# A minibinder against Ferrovum TsaB

The target is TsaB from Ferrovum, the type 1 dimerization subunit of the tRNA (adenosine(37)-N6)-threonylcarbamoyltransferase complex.

Target sequence: MTTTTFLALEFSTPLASVAVCHQNHVLASLEDSQPSPSERLWQQLHEVLHHSGKSLANLDAIAFGAGPGGFTGVRLACGIAQGLALSLKIPLFPVSTLECLTLTVPPSRVVTLLDARMNQVYLAAYDTTADGWSCVLEPRLCGPHDLPDLPSGDWIGVGSGAELWHELLRQRWPHQWQGVIPGQVPHATQIAQLARLRLENGSDQGVEARQAQPLYLRQRVALTRAERGK

Starting design: MVITLTEEELQKKLDELKKKHPDLEPVFLKIKFEDDDDGDEDLVLSSKWKTKDGKITVTIYVVYNLSEGKFKEFKLEIE

Structure prediction before any mutation:
């Protein structure tokens, strides 16, 4: 087991979070459901470090929720993570917010869905049971009439999109859908845990700051200059 | 005095400073948002590094354009 200390950021939903994790332990975390002005953010980073007993010098890597999710929040998390990683000369671990929801439930076949607004959801599906954790449906943006086929088996739903569309999903997958586990949101502790697991199993050594990017599933923000017409 | 560098020049300078002062470590971080000339918001990260005896202080500034998702500017100050 590596002795890696992660700082993790997750800002893709209205519940923003930061965490410091060492090995397989969460040393400290903070959540914030209010808008995060610059002064609050850096104070929260110092506060979580203080509570963790770790210093900036102790950080070995930074993980961040790369989305999908709220555009402004995801971009902010990515920018902060990139700037910190460059300054501290440590690697970055971009982590899918759809993937991190799988850690909110026991090993199972999980469809993770996040409300993408405009009557759409971000959707992915994972099988976390057996020998290997696997991505069964790659992350995608779906409307109510273009939900993909789901492989056989018993599937549960997790995330805001699952709660929003529970009846639609039950009708779409009548033989596979087992229901929704409510109240699960992406969190910085899950982001850190996934990054650590990938580092431990050798599948991911992190990336340099300039190489990190958010996962953009919506080609353009709905509020783009062209769409505004102003 | 603050020196503007490319990303590559910054990394090279930091490597030199760490070799010369192995006890140099980060001690402070500040993040702020600044308006830019083009109407976009920049994220400015500054980190302060000090030797244990406090005789050397290095401040790194990284400016990041939030709308483009790109690094914009790098500055270094040694005191």

This 79-residue binder lays its strands across a largely helical surface. Strand 2 runs past the target's Trp42, His46 and Leu56, while strands 3 to 5 cover the target helix from Gly79 to Leu86. A binder loop reaches target Arg75, and the binder's first helix makes polar contacts with target Lys89.

All structures and binding outcomes here are computational estimates, and none has been measured. Each design is built on the running best and compared with it.

## The strands across the helices

With L45M, the binder is predicted to bind about as strongly as before. Binder Leu45 lies against the target's Ile80, Gly83 and Leu84, and methionine keeps all but Leu84. A similarly sized hydrophobic chain seems tolerated, but the mutation is not kept.

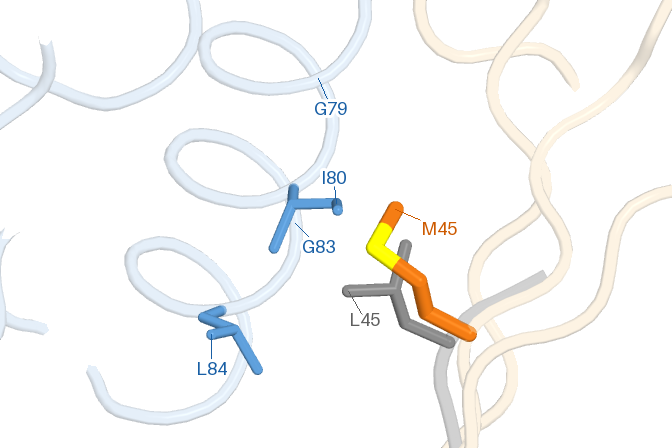
L45M near target Ile80, Gly83 and Leu84, with the old side chain gray, the new one orange and target residues blue. These views use one predicted model apiece and draw its polar contacts as dashes; the discussion ignores those that don't recur across predictions.

P26A/I31F/G69S pushes predicted binding sharply down. Binder Ala26 loses proline's contacts with target Ala57 and Leu88. Meanwhile, Phe31 adds target Leu41 and Leu45, and Ser69 hydrogen-bonds to target Tyr216. This design alone cannot tell us which mutation does the damage.

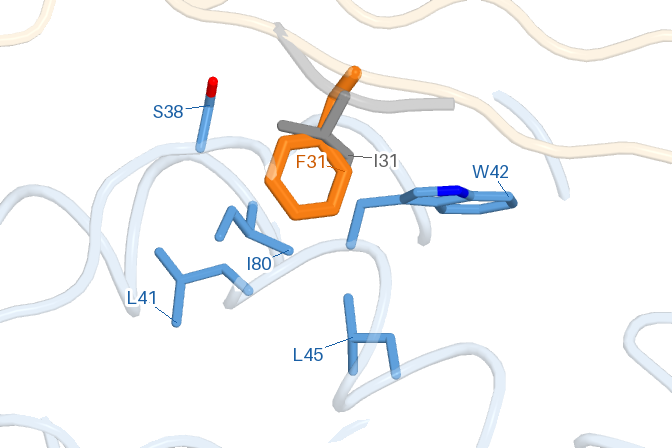
I31F beside target Leu41, Trp42, Leu45 and Ile80.

The computed verdict on L29V/I31F/S67D is beneficial. Binder Val29 keeps the backbone hydrogen bond to target His46 and adds target Leu56. Phe31 reaches target Leu41 as well as Trp42 and Ile80, and Asp67 forms a salt bridge with target Arg75. Any of these could help, and all three mutations enter the running best.

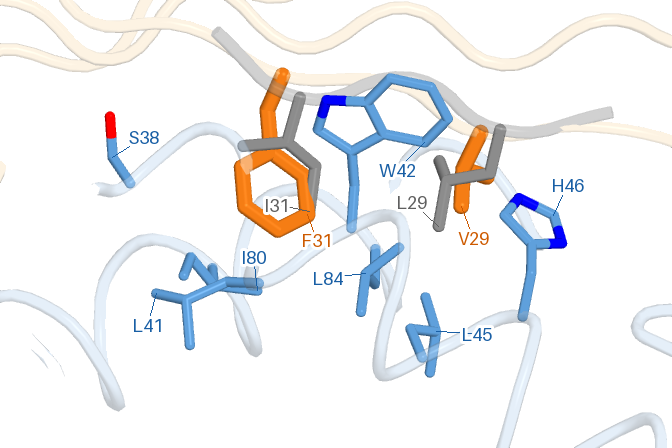
L29V and I31F among target Leu41, Trp42, His46, Ile80 and Leu84.

If G69S is made alone, the binder is expected to bind far less strongly. Binder Gly69 only grazes target Gln82 and serine finds no lasting partner, yet the distant bond from Val29 to target His46 disappears. Local contacts do not explain this; perhaps the backbone needs a conformation that glycine adopts more easily.

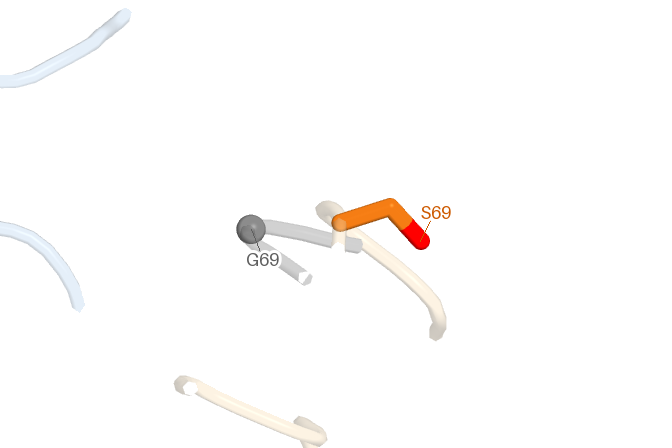
G69S, with the old binder laid onto the new pose and no target residue close enough to draw.

V29F moves predicted binding up. The binder's new ring retains target Leu56, Leu84 and the His46 backbone bond, and adds contact with target Trp42, Leu45 and His46. It probably fills a hydrophobic patch that valine only partly covers. Although the salt bridge to target Arg75 is lost, this becomes the running best.

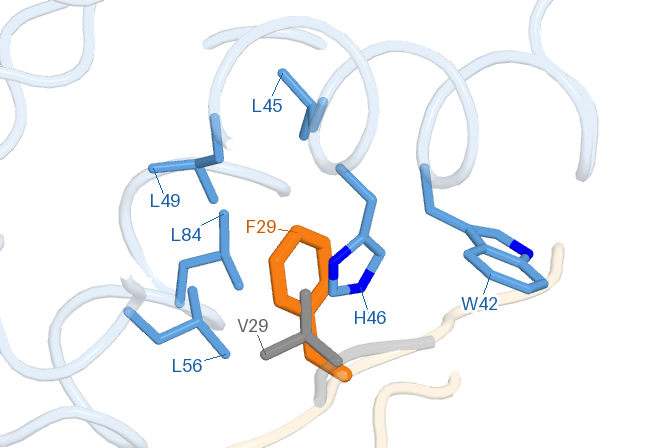
V29F among target Trp42, Leu45, His46, Leu56 and Leu84.

## The Arg75 loop and the Trp42 face

E68I comes out as inconsequential in the prediction and is not retained. Binder Glu68 merely brushes target Arg75, and isoleucine makes no stable contact, so little is at stake.

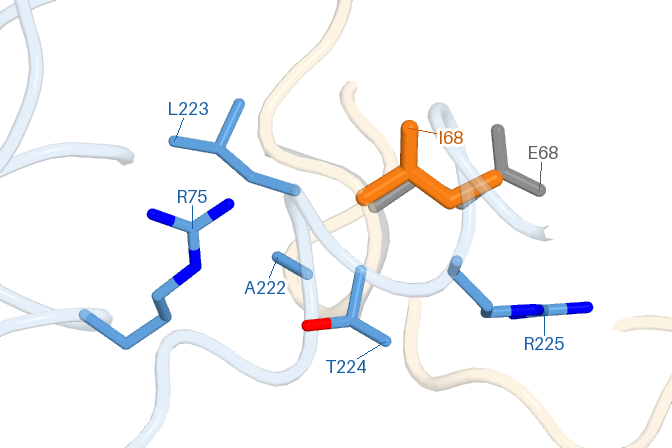
E68I near target Arg75 and Arg225.

Given E7Y/F31E/W49H, the binder should bind less strongly, according to the model. Binder Tyr7 still touches target Leu86 and Arg210 but forfeits the salt bridge to the latter. Glu31 hydrogen-bonds to the backbone of target Leu41 and Trp42, losing target Leu45 and putting a charge among hydrophobic groups. His49 gives up tryptophan's hold on target Ser87 and Leu88. The blame cannot be apportioned.

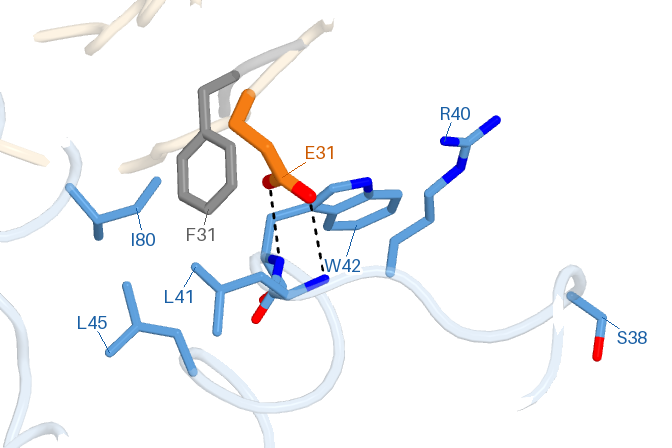
F31E beside target Leu41, Trp42, Leu45 and Ile80.

F28E drives predicted binding far down. Binder Phe28 rests against target Trp42 and His46, whereas glutamate leaves Trp42 and hardly meets His46. The neighboring backbone bond from Phe31 to Trp42 also goes, suggesting that the ring helps seat the whole strand.

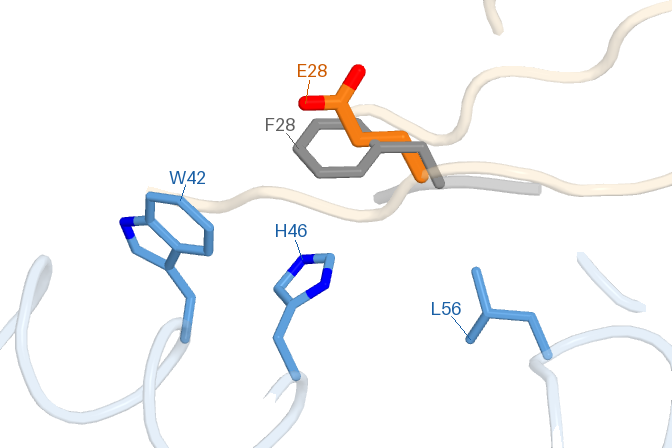
F28E beside target Trp42, His46 and Leu56.

For G69S, now alongside binder Phe29, the computed verdict is strongly detrimental. No reliable bound arrangement emerges. Since Gly69 only skims target Arg75, a backbone requirement again seems likelier than a lost contact.

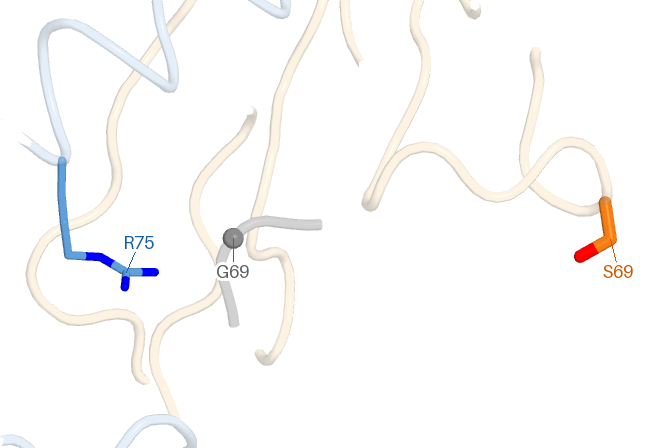
G69S near target Arg75, with the variant laid onto the earlier design's pose.

With L66Q, binding is expected to weaken. Binder Leu66 makes a backbone hydrogen bond to target Arg75, while Gln66 has only glancing contact with target Arg75 and Leu76. Glutamine has the same backbone atoms, so leucine presumably helps position the loop.

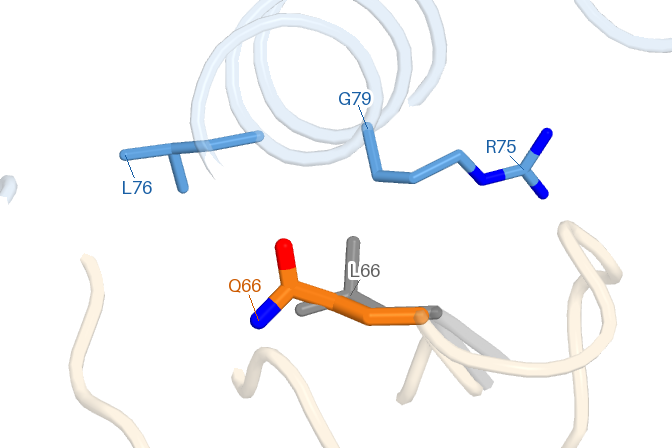
L66Q near target Arg75, Leu76 and Gly79.

F31I/D67S/E68A lowers predicted binding. Binder Ile31 keeps only target Ile80, surrendering Leu41, Trp42 and Leu45. Ser67 loses the backbone bond to target Arg75, and Ala68 has no steady partner. The missing ring is a plausible cause, but it is not isolated here.

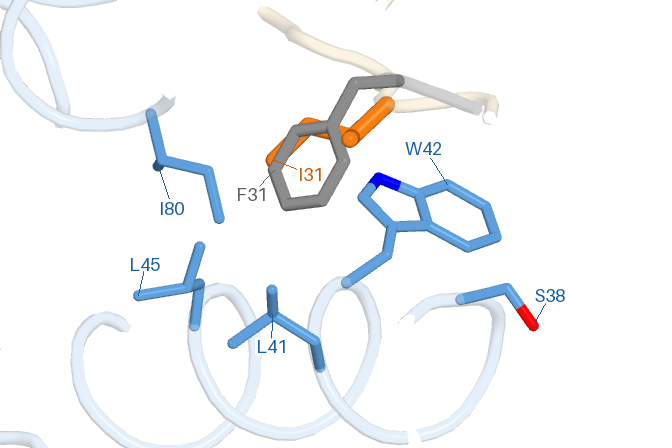
F31I among target Leu41, Trp42, Leu45 and Ile80.

## Strand 2 and its surroundings

The prediction for F29D/L45Y/D67I is strongly unfavorable, with no dependable placement of the binder. Its Asp29 would put a charge in the hydrophobic patch, its Tyr45 could crowd target Gly83, and Ile67 changes the loop beside target Arg75. These remain guesses.

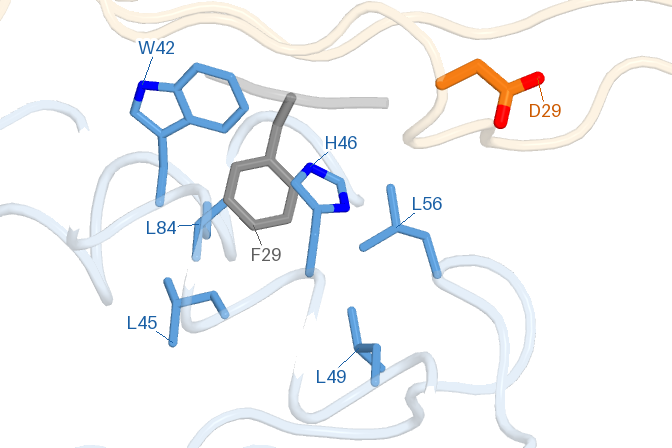
F29D near target Trp42, Leu45, Leu56 and Leu84, with the variant laid onto the earlier design's pose.

If the binder takes F29L/D40S/I60E, it is predicted to bind far more weakly, and again its position is uncertain. It loses the ring at 29, an aspartate that only skirts target Arg225, and an isoleucine touching target Ser87. The effects cannot be separated.

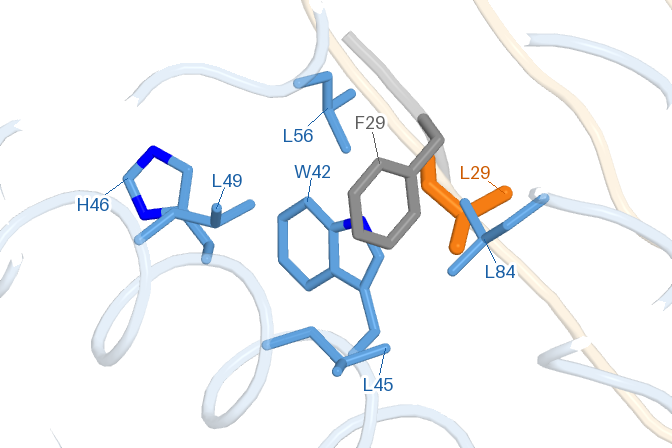
F29L near target Trp42, Leu45, His46, Leu56 and Leu84.

F29M sends computed binding steeply down. Binder Met29 preserves most of the ring's partners but misses target Trp42, and the backbone bond from Phe31 to Trp42 goes too. A flexible chain apparently cannot stand in for a flat, rigid ring.

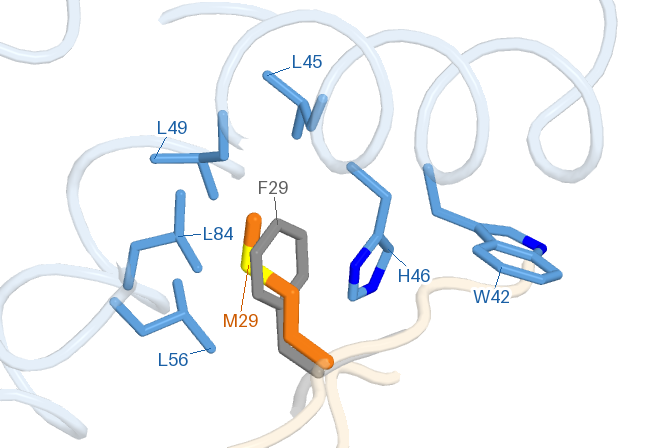
F29M among target Trp42, Leu45, His46, Leu56 and Leu84.

F29I is judged detrimental in the prediction. Binder Ile29 does reach target Trp42 and keeps the His46 bond, but loses target Leu45. Taken with methionine, this suggests that phenylalanine's advantage is spanning the entire patch.

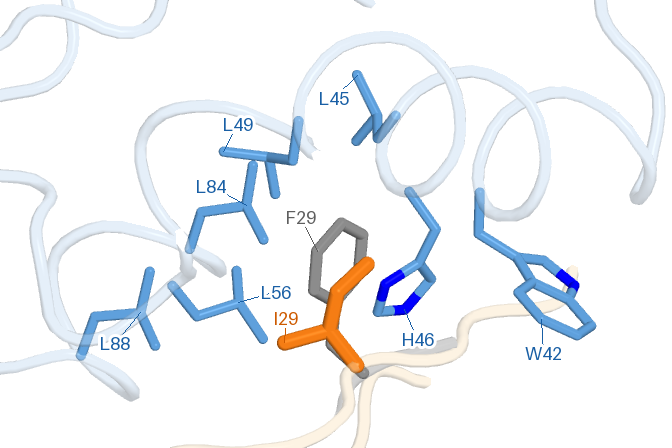
F29I among target Trp42, Leu45, His46, Leu56 and Leu84.

With F31W/N65L/F74Y, the binder is expected to hold about as well as the running best. Its Trp31 retains target Leu41, Trp42 and Ile80, though not Leu45 or the backbone bond. Leu65 gains target Arg225, and Tyr74 stays against target Leu86. The aromatic swaps look tolerable, although gains and losses may cancel, and none of these mutations is kept.

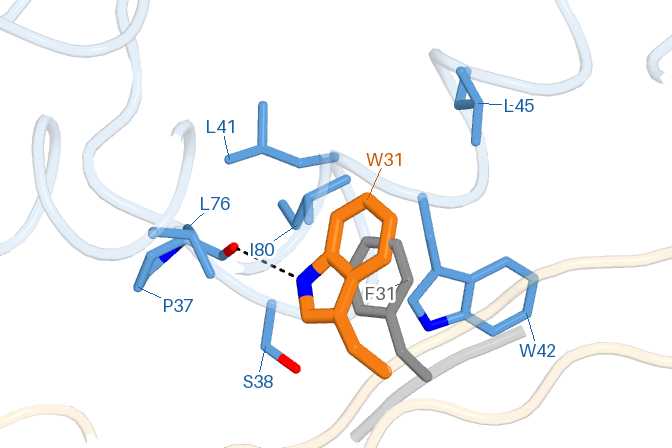
F31W among target Leu41, Trp42, Leu45 and Ile80.

F31S pulls predicted binding far down. Binder Ser31 touches and hydrogen-bonds to target Trp42 but abandons target Leu41, Leu45 and Ile80. A small polar group seems a poor exchange for that hydrophobic coverage.

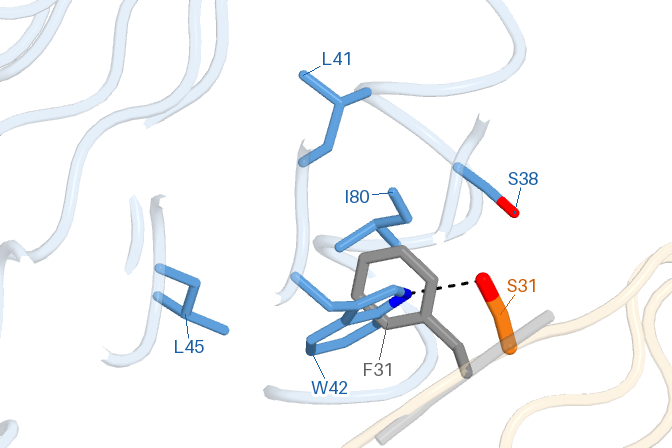
F31S beside target Leu41, Trp42, Leu45 and Ile80.

The computed effect of P26L is strongly detrimental. Binder Pro26 nestles against target Leu56, Ala57 and Leu88, whereas leucine keeps only Leu56, as alanine did. Since both a smaller and a larger residue lose the same contacts, proline's shape and backbone constraint probably matter more than bulk.

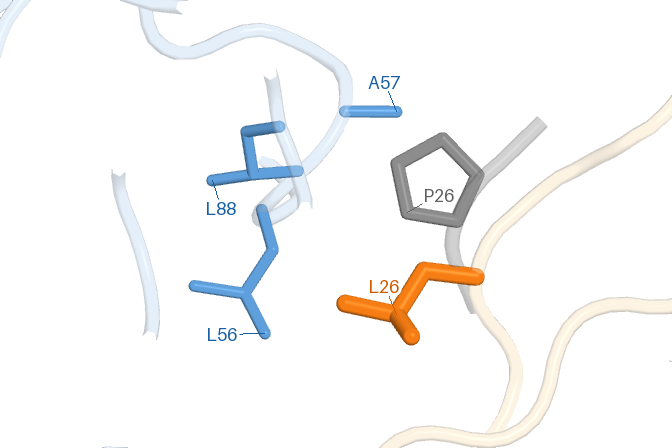
P26L beside target Leu56, Ala57 and Leu88.

## The complete interface

The best design overall carries L29F/I31F/S67D relative to the start. It is predicted to bind far better, with a confidently modelled interface.

Final design: MVITLTEEELQKKLDELKKKHPDLEPVFFKFKFEDDDDGDEDLVLSSKWKTKDGKITVTIYVVYNLDEGKFKEFKLEIE

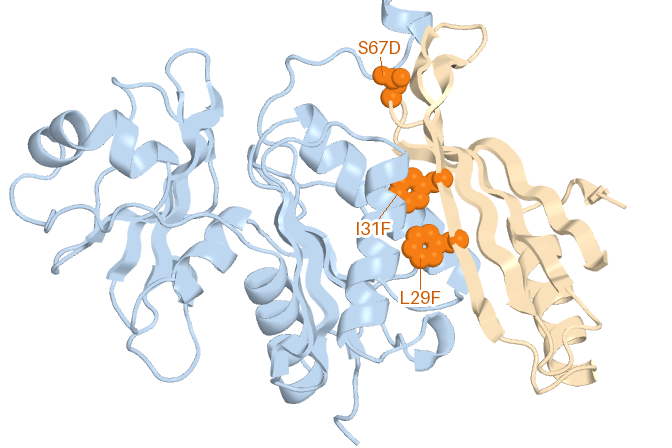
The whole final complex, with the target pale blue, the binder pale orange and side chains that differ from the start as orange spheres.

The predictions favor an aromatic strand 2 wrapped around target Trp42. Binder Phe28 covers target Trp42 and His46, Phe29 stretches on to target Leu45, Leu56 and Leu84, and Phe31 fills the space by target Leu41 and Ile80. Position 29 favors phenylalanine over the aliphatic chains tried singly, while 31 may also accept tryptophan. Backbone hydrogen bonds to target Trp42 and His46 accompany this packing.

Around that core, the predictions favor binder Pro26, Leu66 and Gly69, with leucine or methionine at 45 and some freedom at 68. Asp67 arrives with other mutations and its salt bridge does not persist, so its own value is unproven. Binder Tyr64 and Phe71 sit against target Gln82, and Gln11 and Asp15 meet target Lys89, but these positions are untested.

The changes the predictions warn against are a charge at binder position 28, a small polar residue at 31, glutamine at 66, serine at 69 and replacing the proline at 26.